The target was the ATPase component of an ABC-type transport system from Lapidilactobacillus concavus, possibly a single domain of that protein.

Target sequence: MSFVSHGHTVIDHLNLKAEQGDFLAICGSEGSGKSALLKIISTLLEPTSGIVSITDDTAVRMGITAYRQQVAFCFQKPILFGRTVRDNLTFPFKLRHTTLDLGLVEQYFRAALLPATTMDRLICELSMGEKQLIVLIRNLLLLPKVLLLDEITADVDEQEKTQLHRLIQQAHQQGMMVIMATLDRGILPLATRHLKLANGKLESKVQTEDEMTNIIRL

The starting design was a 90-residue minibinder: MKEILEDILEMFEELAEEIEEDEDLSEEEKRERREQLFQIFRNLLSFAPDQPDLKGEDFERLRKMFNAGEADEEFIEIFRRVLERLIENA

The predicted pose of the binder on its target:
């Protein structure tokens, strides 16, 4: 697939295949196309040419709305709403007409080294790293099949980076496919595959001319 | 559903106002924030059980503007109209 923006090729004839249990670390300099690639996989951007699809275990192609529910995307700049952490964690379940699983919240807080009192903190009191932790947990609570992470460790301190690594590792261990665009070398031991993106193309040891599609198997 | 969509509109308006009234942000920074706001709320709406179908001329214009990186002040107003129509039709 390819993506062109403002007359410039951002993604150039890229082929990527990912499978259940993969943790892809995609490295590359600024302007390499990492964020555009993740946004295309999430269906936030439409590719200029080519296709993106996910099939379930039976190879049945899911519709766009069901696909979006299976794919979580954490942006480099976290956006939180409402007044409290609790507001942010509960609101998606209000939309679903369901209730928040507090046991699962406790598990993710423990994995992230966050005290239970975090639930009652005001959004305006949170650091950038704390906001990233809350957004990640908000997405994990929805139990997605695919977790897309766009430079979420870029603007956080070393302790917060460790906390994020712990959450990401737990998500992967629980069976989520992880695709992370990052310059964070600390993530490399956690990833199962390491890919480099340069000038909109993959320099991947797993990419071959025989891989003709961007199909992600769940 | 109508009450939940009204809550979404209120949250959208608060965040949009914070972007537009922040005198310390450059226009480029505001454009990036508007794009992120659209991405977050579009994704949030995908979790509704009736999965409100974002359709119509205004939504298609938003998609084109977003893909082109052209999220100006009008982009926010168009998205507000999309949300208002979802509420009206709910």
């Amino acid at each position: 697939m390819s993506f062109v923006s403002h007359g410039h090729t951002v993604i150039d004839h890229l082929n990527l295949k990912a499978e259940q249990g993969d943790f892809l670390a995609i490295c590359g300099s600024e302007g390499s196309g990492k964020s555009a690639l993740l946004k295309i996989i999430s269906t936030l951007l439409e590719p200029t040419s080519g296709i993106v699809s996910i099939t379930d275990d039976t190879a049945v192609r899911m519709g766009i709305t069901a696909y979006r529910q299976q794919v979580a995307f954490c942006f480099q700049k976290p956006i939180l709403f409402g007044r409290t952490v609790r507001d942010n964690l509960t609101f998606p379940f209000k939309l679903r007409h369901t209730t928040l699983d507090l046991g699962l919240v406790e598990q993710y807080f423990r994995a992230a080294l966050l005290p239970a009192t975090t639930m009652d903190r005001l959004i305006c009191e949170l650091s950038m790293g704390e906001k990233q932790l809350i957004v990640l947990i908000r997405n994990l609570l929805l139990l997605p099949k695919v977790l897309l992470l766009d430079e979420i460790t870029a603007d956080v301190d070393e302790q917060e980076k460790t906390q994020l690594h712990r959450l990401i590792q737990q998500a992967h261990q629980q069976g989520m496919m992880v695709i992370m665009a990052t310059l964070d070398r600390g993530i490399l031991p956690l990833a199962t595959r390491h890919l480099k993106l340069a000038n909109g193309k993959l320099e991947s040891k797993v990419q071959t001319e025989d891989e003709m599609t961007n199909i992600i198997r769940l | 559903m109508k009450e939940i969509l009204e809550d979404i509109l209120e949250m959208f308006e608060e965040l949009a106002e914070e972007i537009e009234e922040d005198e310390d942000l450059s226009e480029e920074e505001k454009r990036e924030r508007r794009e992120q706001l659209f991405q977050i709320f579009r994704n949030l709406l995908s979790f509704a059980p009736d999965q409100p179908d974002l359709k119509g001329e205004d939504f298609e214009r938003l998609r084109k503007m977003f893909n082109a990186g052209e999220a100006d002040e009008e982009f926010i107003e168009i998205f507000r109209r999309v949300l208002e129509r979802l509420i009206e039709n709910a």

The site combined nonpolar target residues, including L44, F75, I79, F81, F91 and L95, with charged and polar ones such as K39, E46, R68, K77 and H97. All structures and outcomes came from a prediction model's assessment of each variant's interface, and none was measured. Each variant was made from the best design so far, the incumbent, and compared with it. All changes were made in the binder.

The first variant combined I4->M and Q39->V. Binder I4, in helix 1, had rested on target L95, and Q39, in helix 2, on target K39, L44 and F75. When these changes were introduced, predicted binding held steady, and the starting design remained the incumbent. M4 kept the same partner and V39 retained target L44 and F75, suggesting that other nonpolar side chains could serve at both positions.

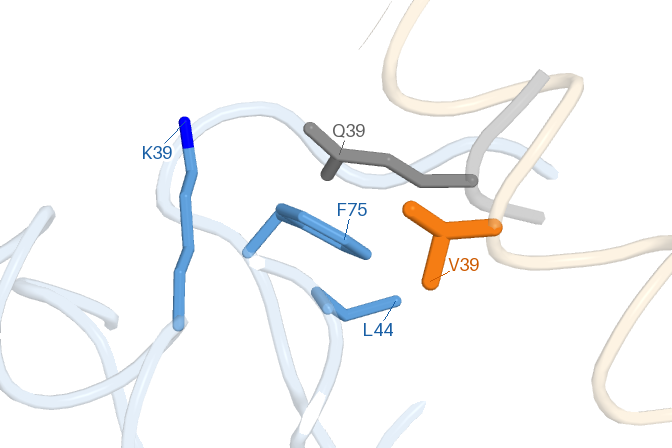
Q39->V beside target K39, L44 and F75, with the old side chain gray, the new one orange and target residues blue. The close-ups each come from a single predicted structure, whose polar contacts are dashed; a bond that most other predictions lack is treated as absent in the text.

P49->A altered a binder loop residue that lay against target H97. Carrying it, the binder was predicted to bind like the incumbent. A49 touched target R96 and H97 and formed a backbone hydrogen bond with target L95. Removing proline frees a backbone NH, but the new bond brought no evident benefit, and the change was not kept.

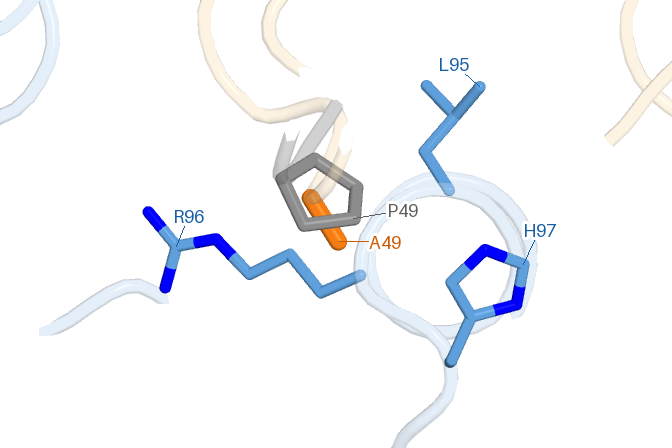
P49->A with target L95, R96 and H97.

Q39->E was paired with R42->F in helix 2. Binder Q39 had touched target K39, L44 and F75, while R42 sat near the like charge of target R68. The pair was binding-neutral in the model and was set aside. E39 formed a salt bridge with target K39, and F42 met target L44 and R68. Binder L44, S46 and P49 lost contacts, however, which may have offset the better charge match.

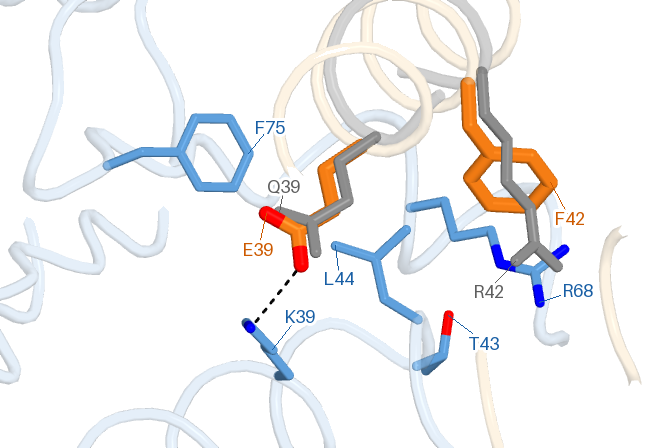
Q39->E and R42->F among target K39, T43, L44, R68 and F75.

M1->Y and L44->S replaced the binder's first residue, which grazed target H97, and a helix 2 leucine that pressed on target L95. By the model's reckoning, this variant was a far weaker binder than the incumbent. Y1 settled against target H97, but S44 scarcely reached target F91 and L95. A small polar residue covers a greasy surface poorly, making L44->S the likelier cause, although it was not tested alone.

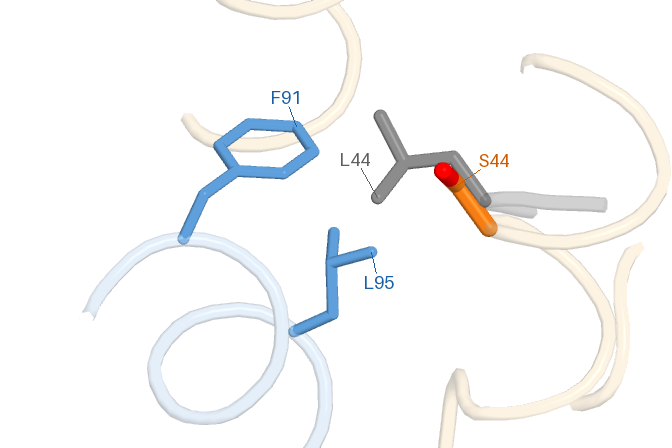
L44->S facing target F91 and L95.

A68->G affected a helix 3 residue whose backbone was hydrogen-bonded to target H6. With this change, predicted binding declined. The bond disappeared, as did the salt bridge from binder R63 to target E46 and the contact of binder F66 with target L45. Glycine's flexibility may have loosened this end of the helix.

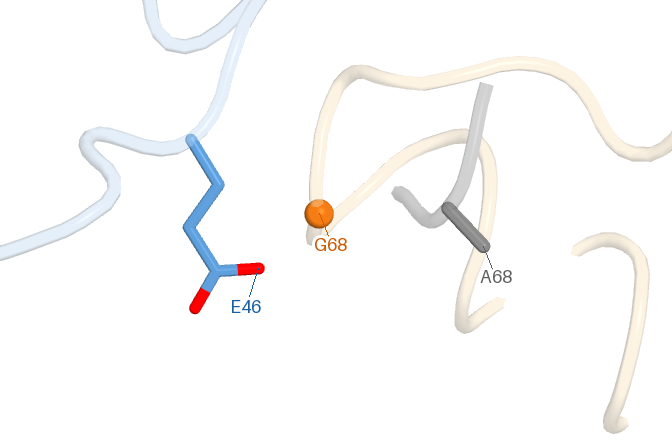
A68->G near target E46, with the old binder superposed on the new pose.

Q51->N shortened a binder loop side chain that touched target T65. The resulting binder was expected to bind like the incumbent and was not retained. N51 had no persistent partner, and the bond from binder A68 to target H6 also lapsed. Neither interaction therefore appeared essential.

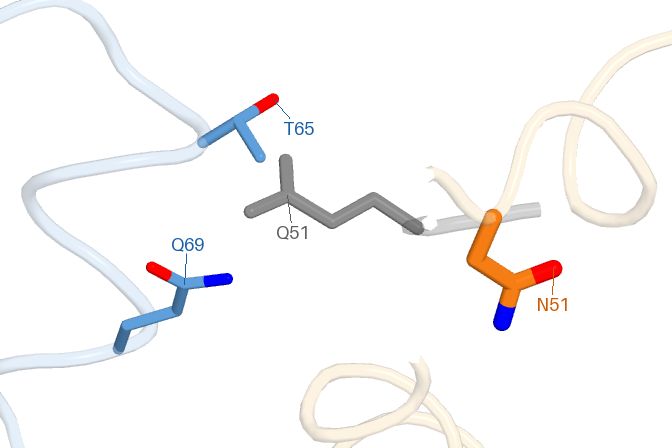
Q51->N with target T65 and Q69.

R33->W replaced a helix 2 arginine that lay close to the positive charge of target K77. The change was computed to be binding-neutral and was not adopted. W33 lay against target K77 and I79, so removing a like charge and adding nonpolar contact apparently did little at this position.

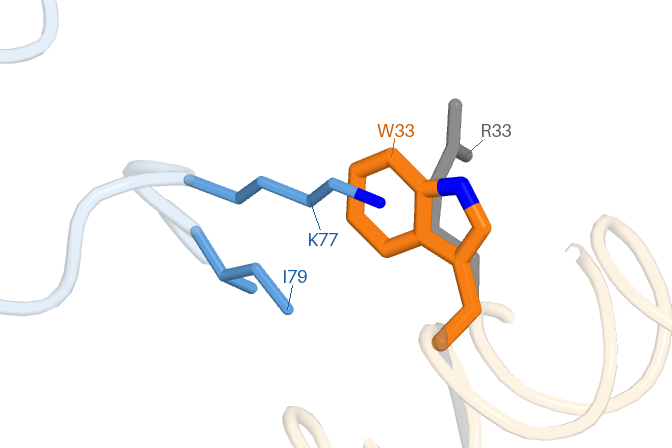
R33->W beside target K77 and I79.

R33->Q and R42->K changed the binder arginines near target K77 and R68, respectively. The model rated this variant a weaker binder than the incumbent. Q33 made no lasting contact, while K42 hydrogen-bonded to the backbone of target L44 but remained near target R68. Binder P49, Q51 and N67 all lost interactions, and the decline could not be assigned to either change.

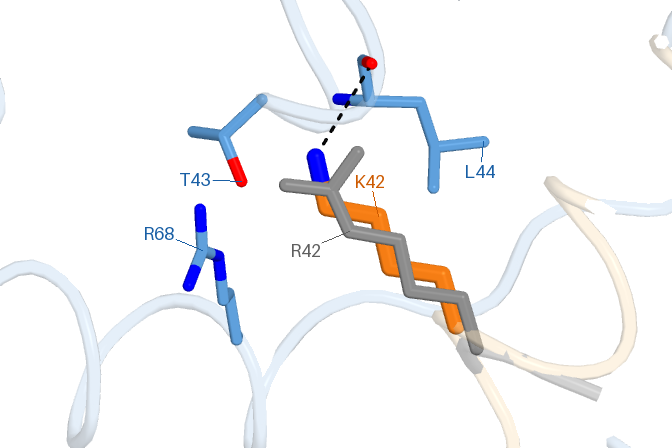
R42->K with target T43, L44 and R68.

Q39->L was combined with R63->K. Binder Q39 had lain on target K39, L44 and F75, and R63, in helix 3, had formed a salt bridge with target E46. On their introduction, modelled binding held steady, and the incumbent stood. L39 kept the glutamine's partners, whereas K63 hardly reached target E46. The salt bridge seemed dispensable, unless the leucine compensated for it.

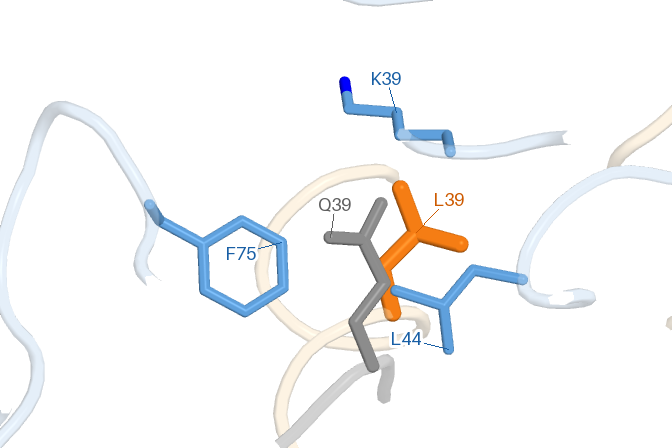
Q39->L against target K39, L44 and F75.

R33->K and L44->Q altered the binder arginine near target K77 and the leucine on target L95. Carrying both, the binder was predicted to bind worse than the incumbent. K33 touched target I79, and Q44 still reached target L95. As with serine, a polar group at position 44 plausibly suited this surface less well than leucine, though R33->K may have contributed.

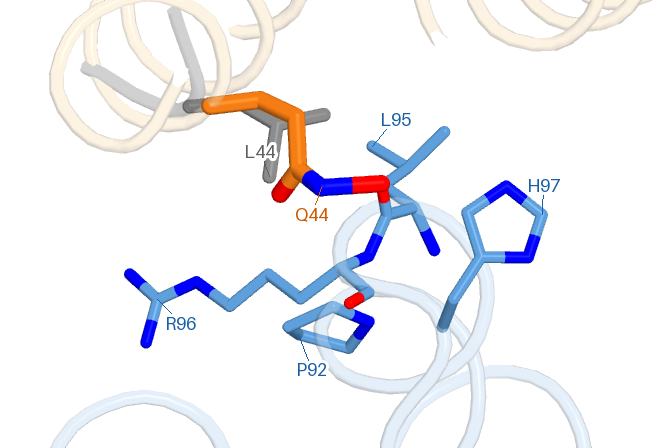
L44->Q near target P92, L95, R96 and H97, with the old binder superposed on the new pose.

M11->Y changed a helix 1 residue that contacted target F81 and F91. It was a predicted gain for binding, and the variant became the incumbent. Y11 kept both phenylalanines and extended to target G82, while binder I4 gained target F91 and K94, and M1 closed on target H97. The broad, rigid ring probably fitted this aromatic patch better than methionine and helped seat the helix.

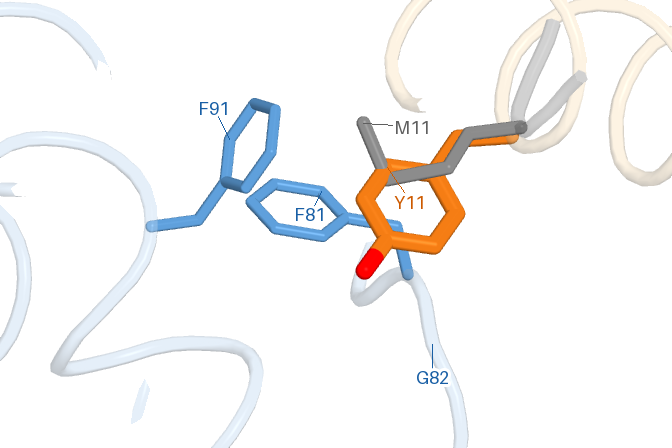
M11->Y with target F81, G82 and F91.

R42->G and A68->L replaced the binder arginine near target R68 and the alanine whose backbone bonded to target H6. By the model's reckoning, the variant bound far more weakly than the incumbent. The binder shifted on the target, leaving G42 only brushing target L44 and L68 only brushing target H6. Glycine may have destabilized helix 2, or leucine may have been too bulky at the end of helix 3.

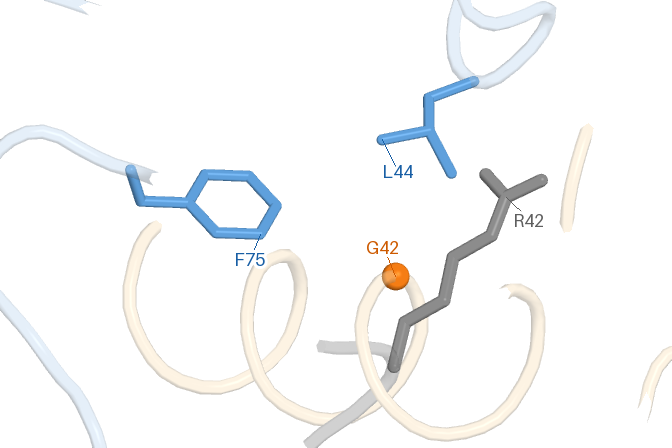
R42->G near target L44 and F75, with the old binder superposed on the new pose.

R33->N exchanged the binder arginine beside target K77 for a short amide. When it was introduced, predicted binding fell sharply. N33 made only glancing contact with target K77, and binder N67 drew away from target E46, which hardly explained so large a loss. Asparagine forms helices poorly and may have disturbed helix 2 where tryptophan had not.

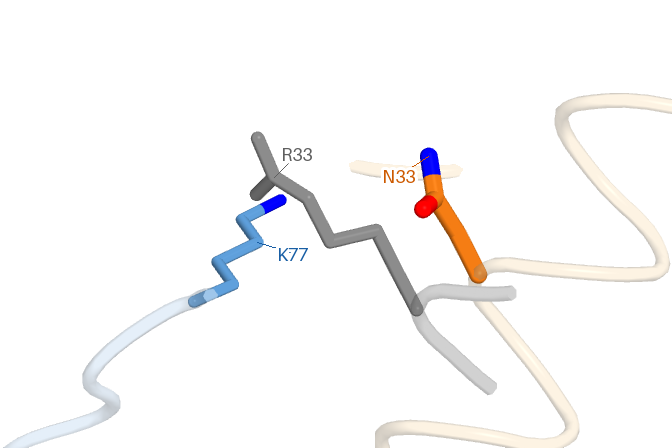
R33->N beside target K77.

E35->A removed a helix 2 glutamate that formed a salt bridge with target K39. With alanine there, the binder was expected to bind like the incumbent, which was retained. A35 had no regular target contact. The ion pair apparently contributed little, as is common where water competes for the charges.

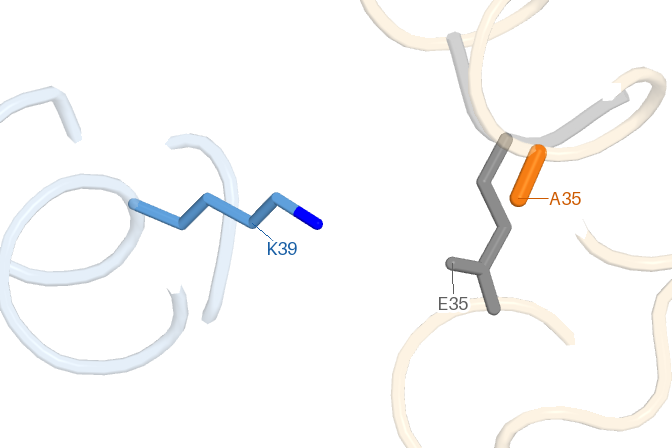
E35->A opposite target K39.

I4->L was paired with Q39->Y. In the incumbent, binder I4 touched target F91, K94 and L95, and Q39 touched target L44 and F75. The pair was a computed gain for binding, and both changes were carried forward. L4 kept target K94 and L95. Y39 added target S42 and F73 to the glutamine's partners and hydrogen-bonded to the F73 backbone, while binder Q36 and L37 met target I79. Tyrosine's reach and hydroxyl, which valine, glutamate and leucine lacked, offered the likeliest explanation, although its effect was not isolated.

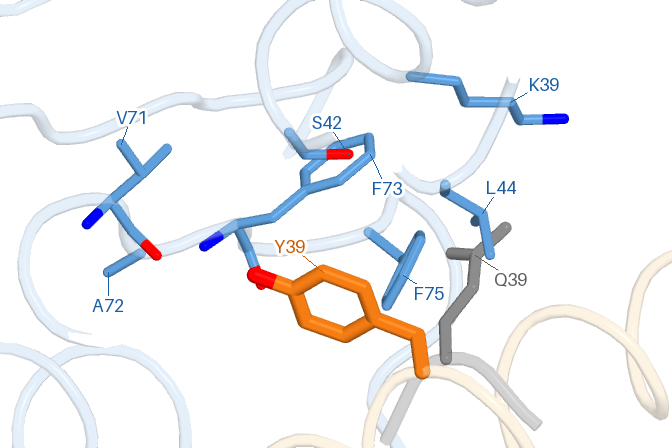
Q39->Y among target K39, S42, L44, V71, A72, F73 and F75.

I40->V and F47->L reduced the size of nonpolar residues in helix 2. Binder I40 had rested on target I79, and F47 on target Q69, R96 and L142. The model judged this variant a stronger binder, and it became the incumbent. V40 stayed on target I79, while L47 kept target R96 and L142 and exchanged Q69 for P92. Leucine may have fitted this recess more closely, but the changes were tested only together, and some contacts elsewhere were lost.

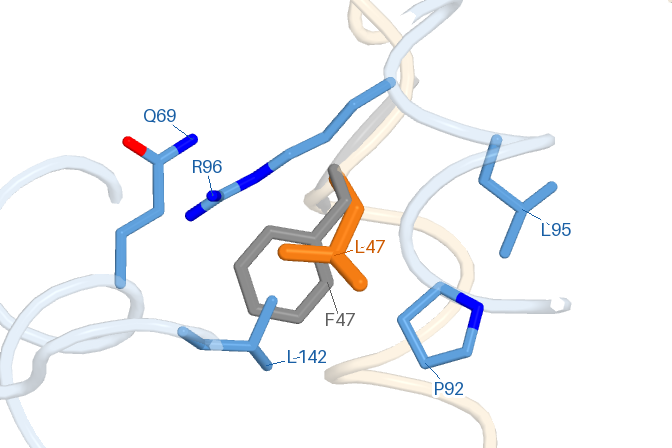
F47->L with target Q69, P92, L95, R96 and L142.

D7->A and Y11->T both lay in helix 1, where binder D7 touched target F91 and Y11 spanned target F81, G82 and F91. With these changes, modelled binding declined. A7 still met target F91. T11 kept target F81 and hydrogen-bonded to the backbone of target G82, but no longer reached F91. The new bond probably could not replace the ring's coverage, though D7->A may have shared responsibility.

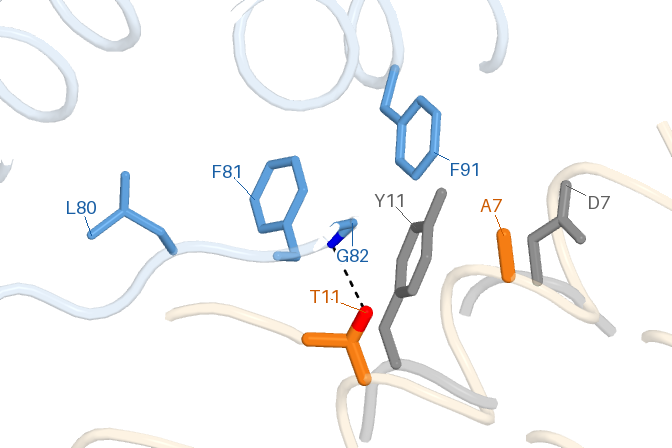
Y11->T and D7->A with target L80, F81, G82 and F91.

M1->Q and S46->G replaced the binder methionine lying on target H97 and a helix 2 serine with a backbone hydrogen bond to target Q69. Carrying them, the binder was predicted to bind worse than the incumbent. Q1 hydrogen-bonded to target H97, but G46 lost steady contact, and binder L15 and E35 also lost partners. A more flexible helix 2 was one possible cause, and loss of the methionine another.

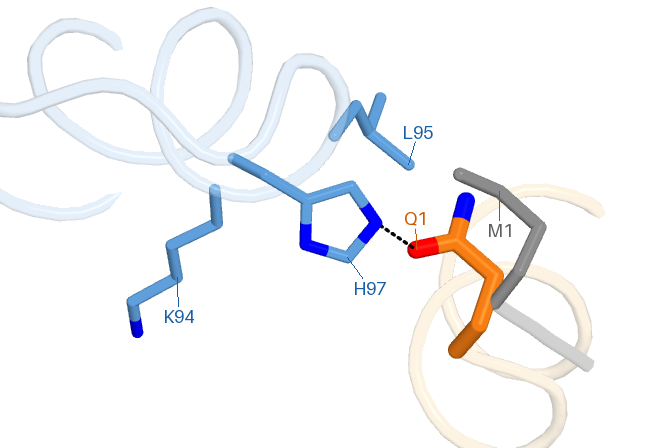
M1->Q near target K94, L95 and H97.

The best design overall carried I4->L, M11->Y, Q39->Y, I40->V and F47->L. Its interface was modelled with confidence, and it was predicted to bind far better than the starting design.

Final sequence: MKELLEDILEYFEELAEEIEEDEDLSEEEKRERREQLFYVFRNLLSLAPDQPDLKGEDFERLRKMFNAGEADEEFIEIFRRVLERLIENA

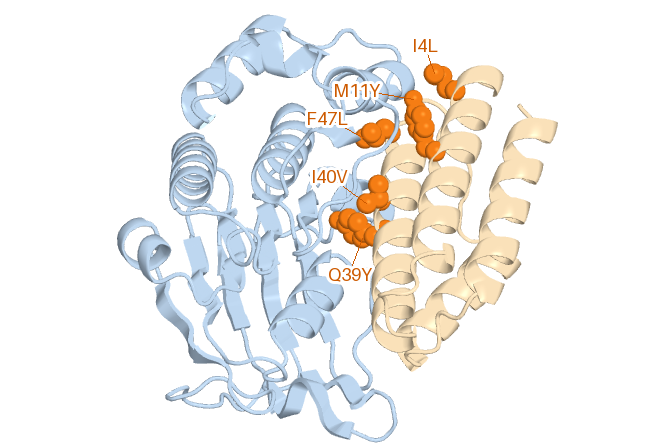
The final complex, with the target pale blue, the binder pale orange and side chains that differ from the start as orange spheres.

The predictions favored close coverage of the target's nonpolar surface by binder helices 1 and 2. Tyrosine at binder position 11, across target F81, G82 and F91, was the only improvement traced to a single change. The favored design also had tyrosine at 39, against target S42, L44, F73 and F75. Its other main contacts were aliphatic: binder L4, I8 and L44 around target L95, V40 on target I79, and L47 against target P92, R96 and L142. At the margins, binder S46 bonded to target Q69, and R63 and N67 engaged target E46.

Adding or removing salt bridges made little predicted difference, and a new hydrogen bond did not by itself ensure a gain. The predictions argued against asparagine at binder position 33 and glycine at 68. On the weaker evidence of paired changes, they also disfavored polar residues at 44, threonine at 11, leucine at 68, and glycine at 42 or 46, suggesting that a binder for this site should preserve both its nonpolar face and the helices that present it.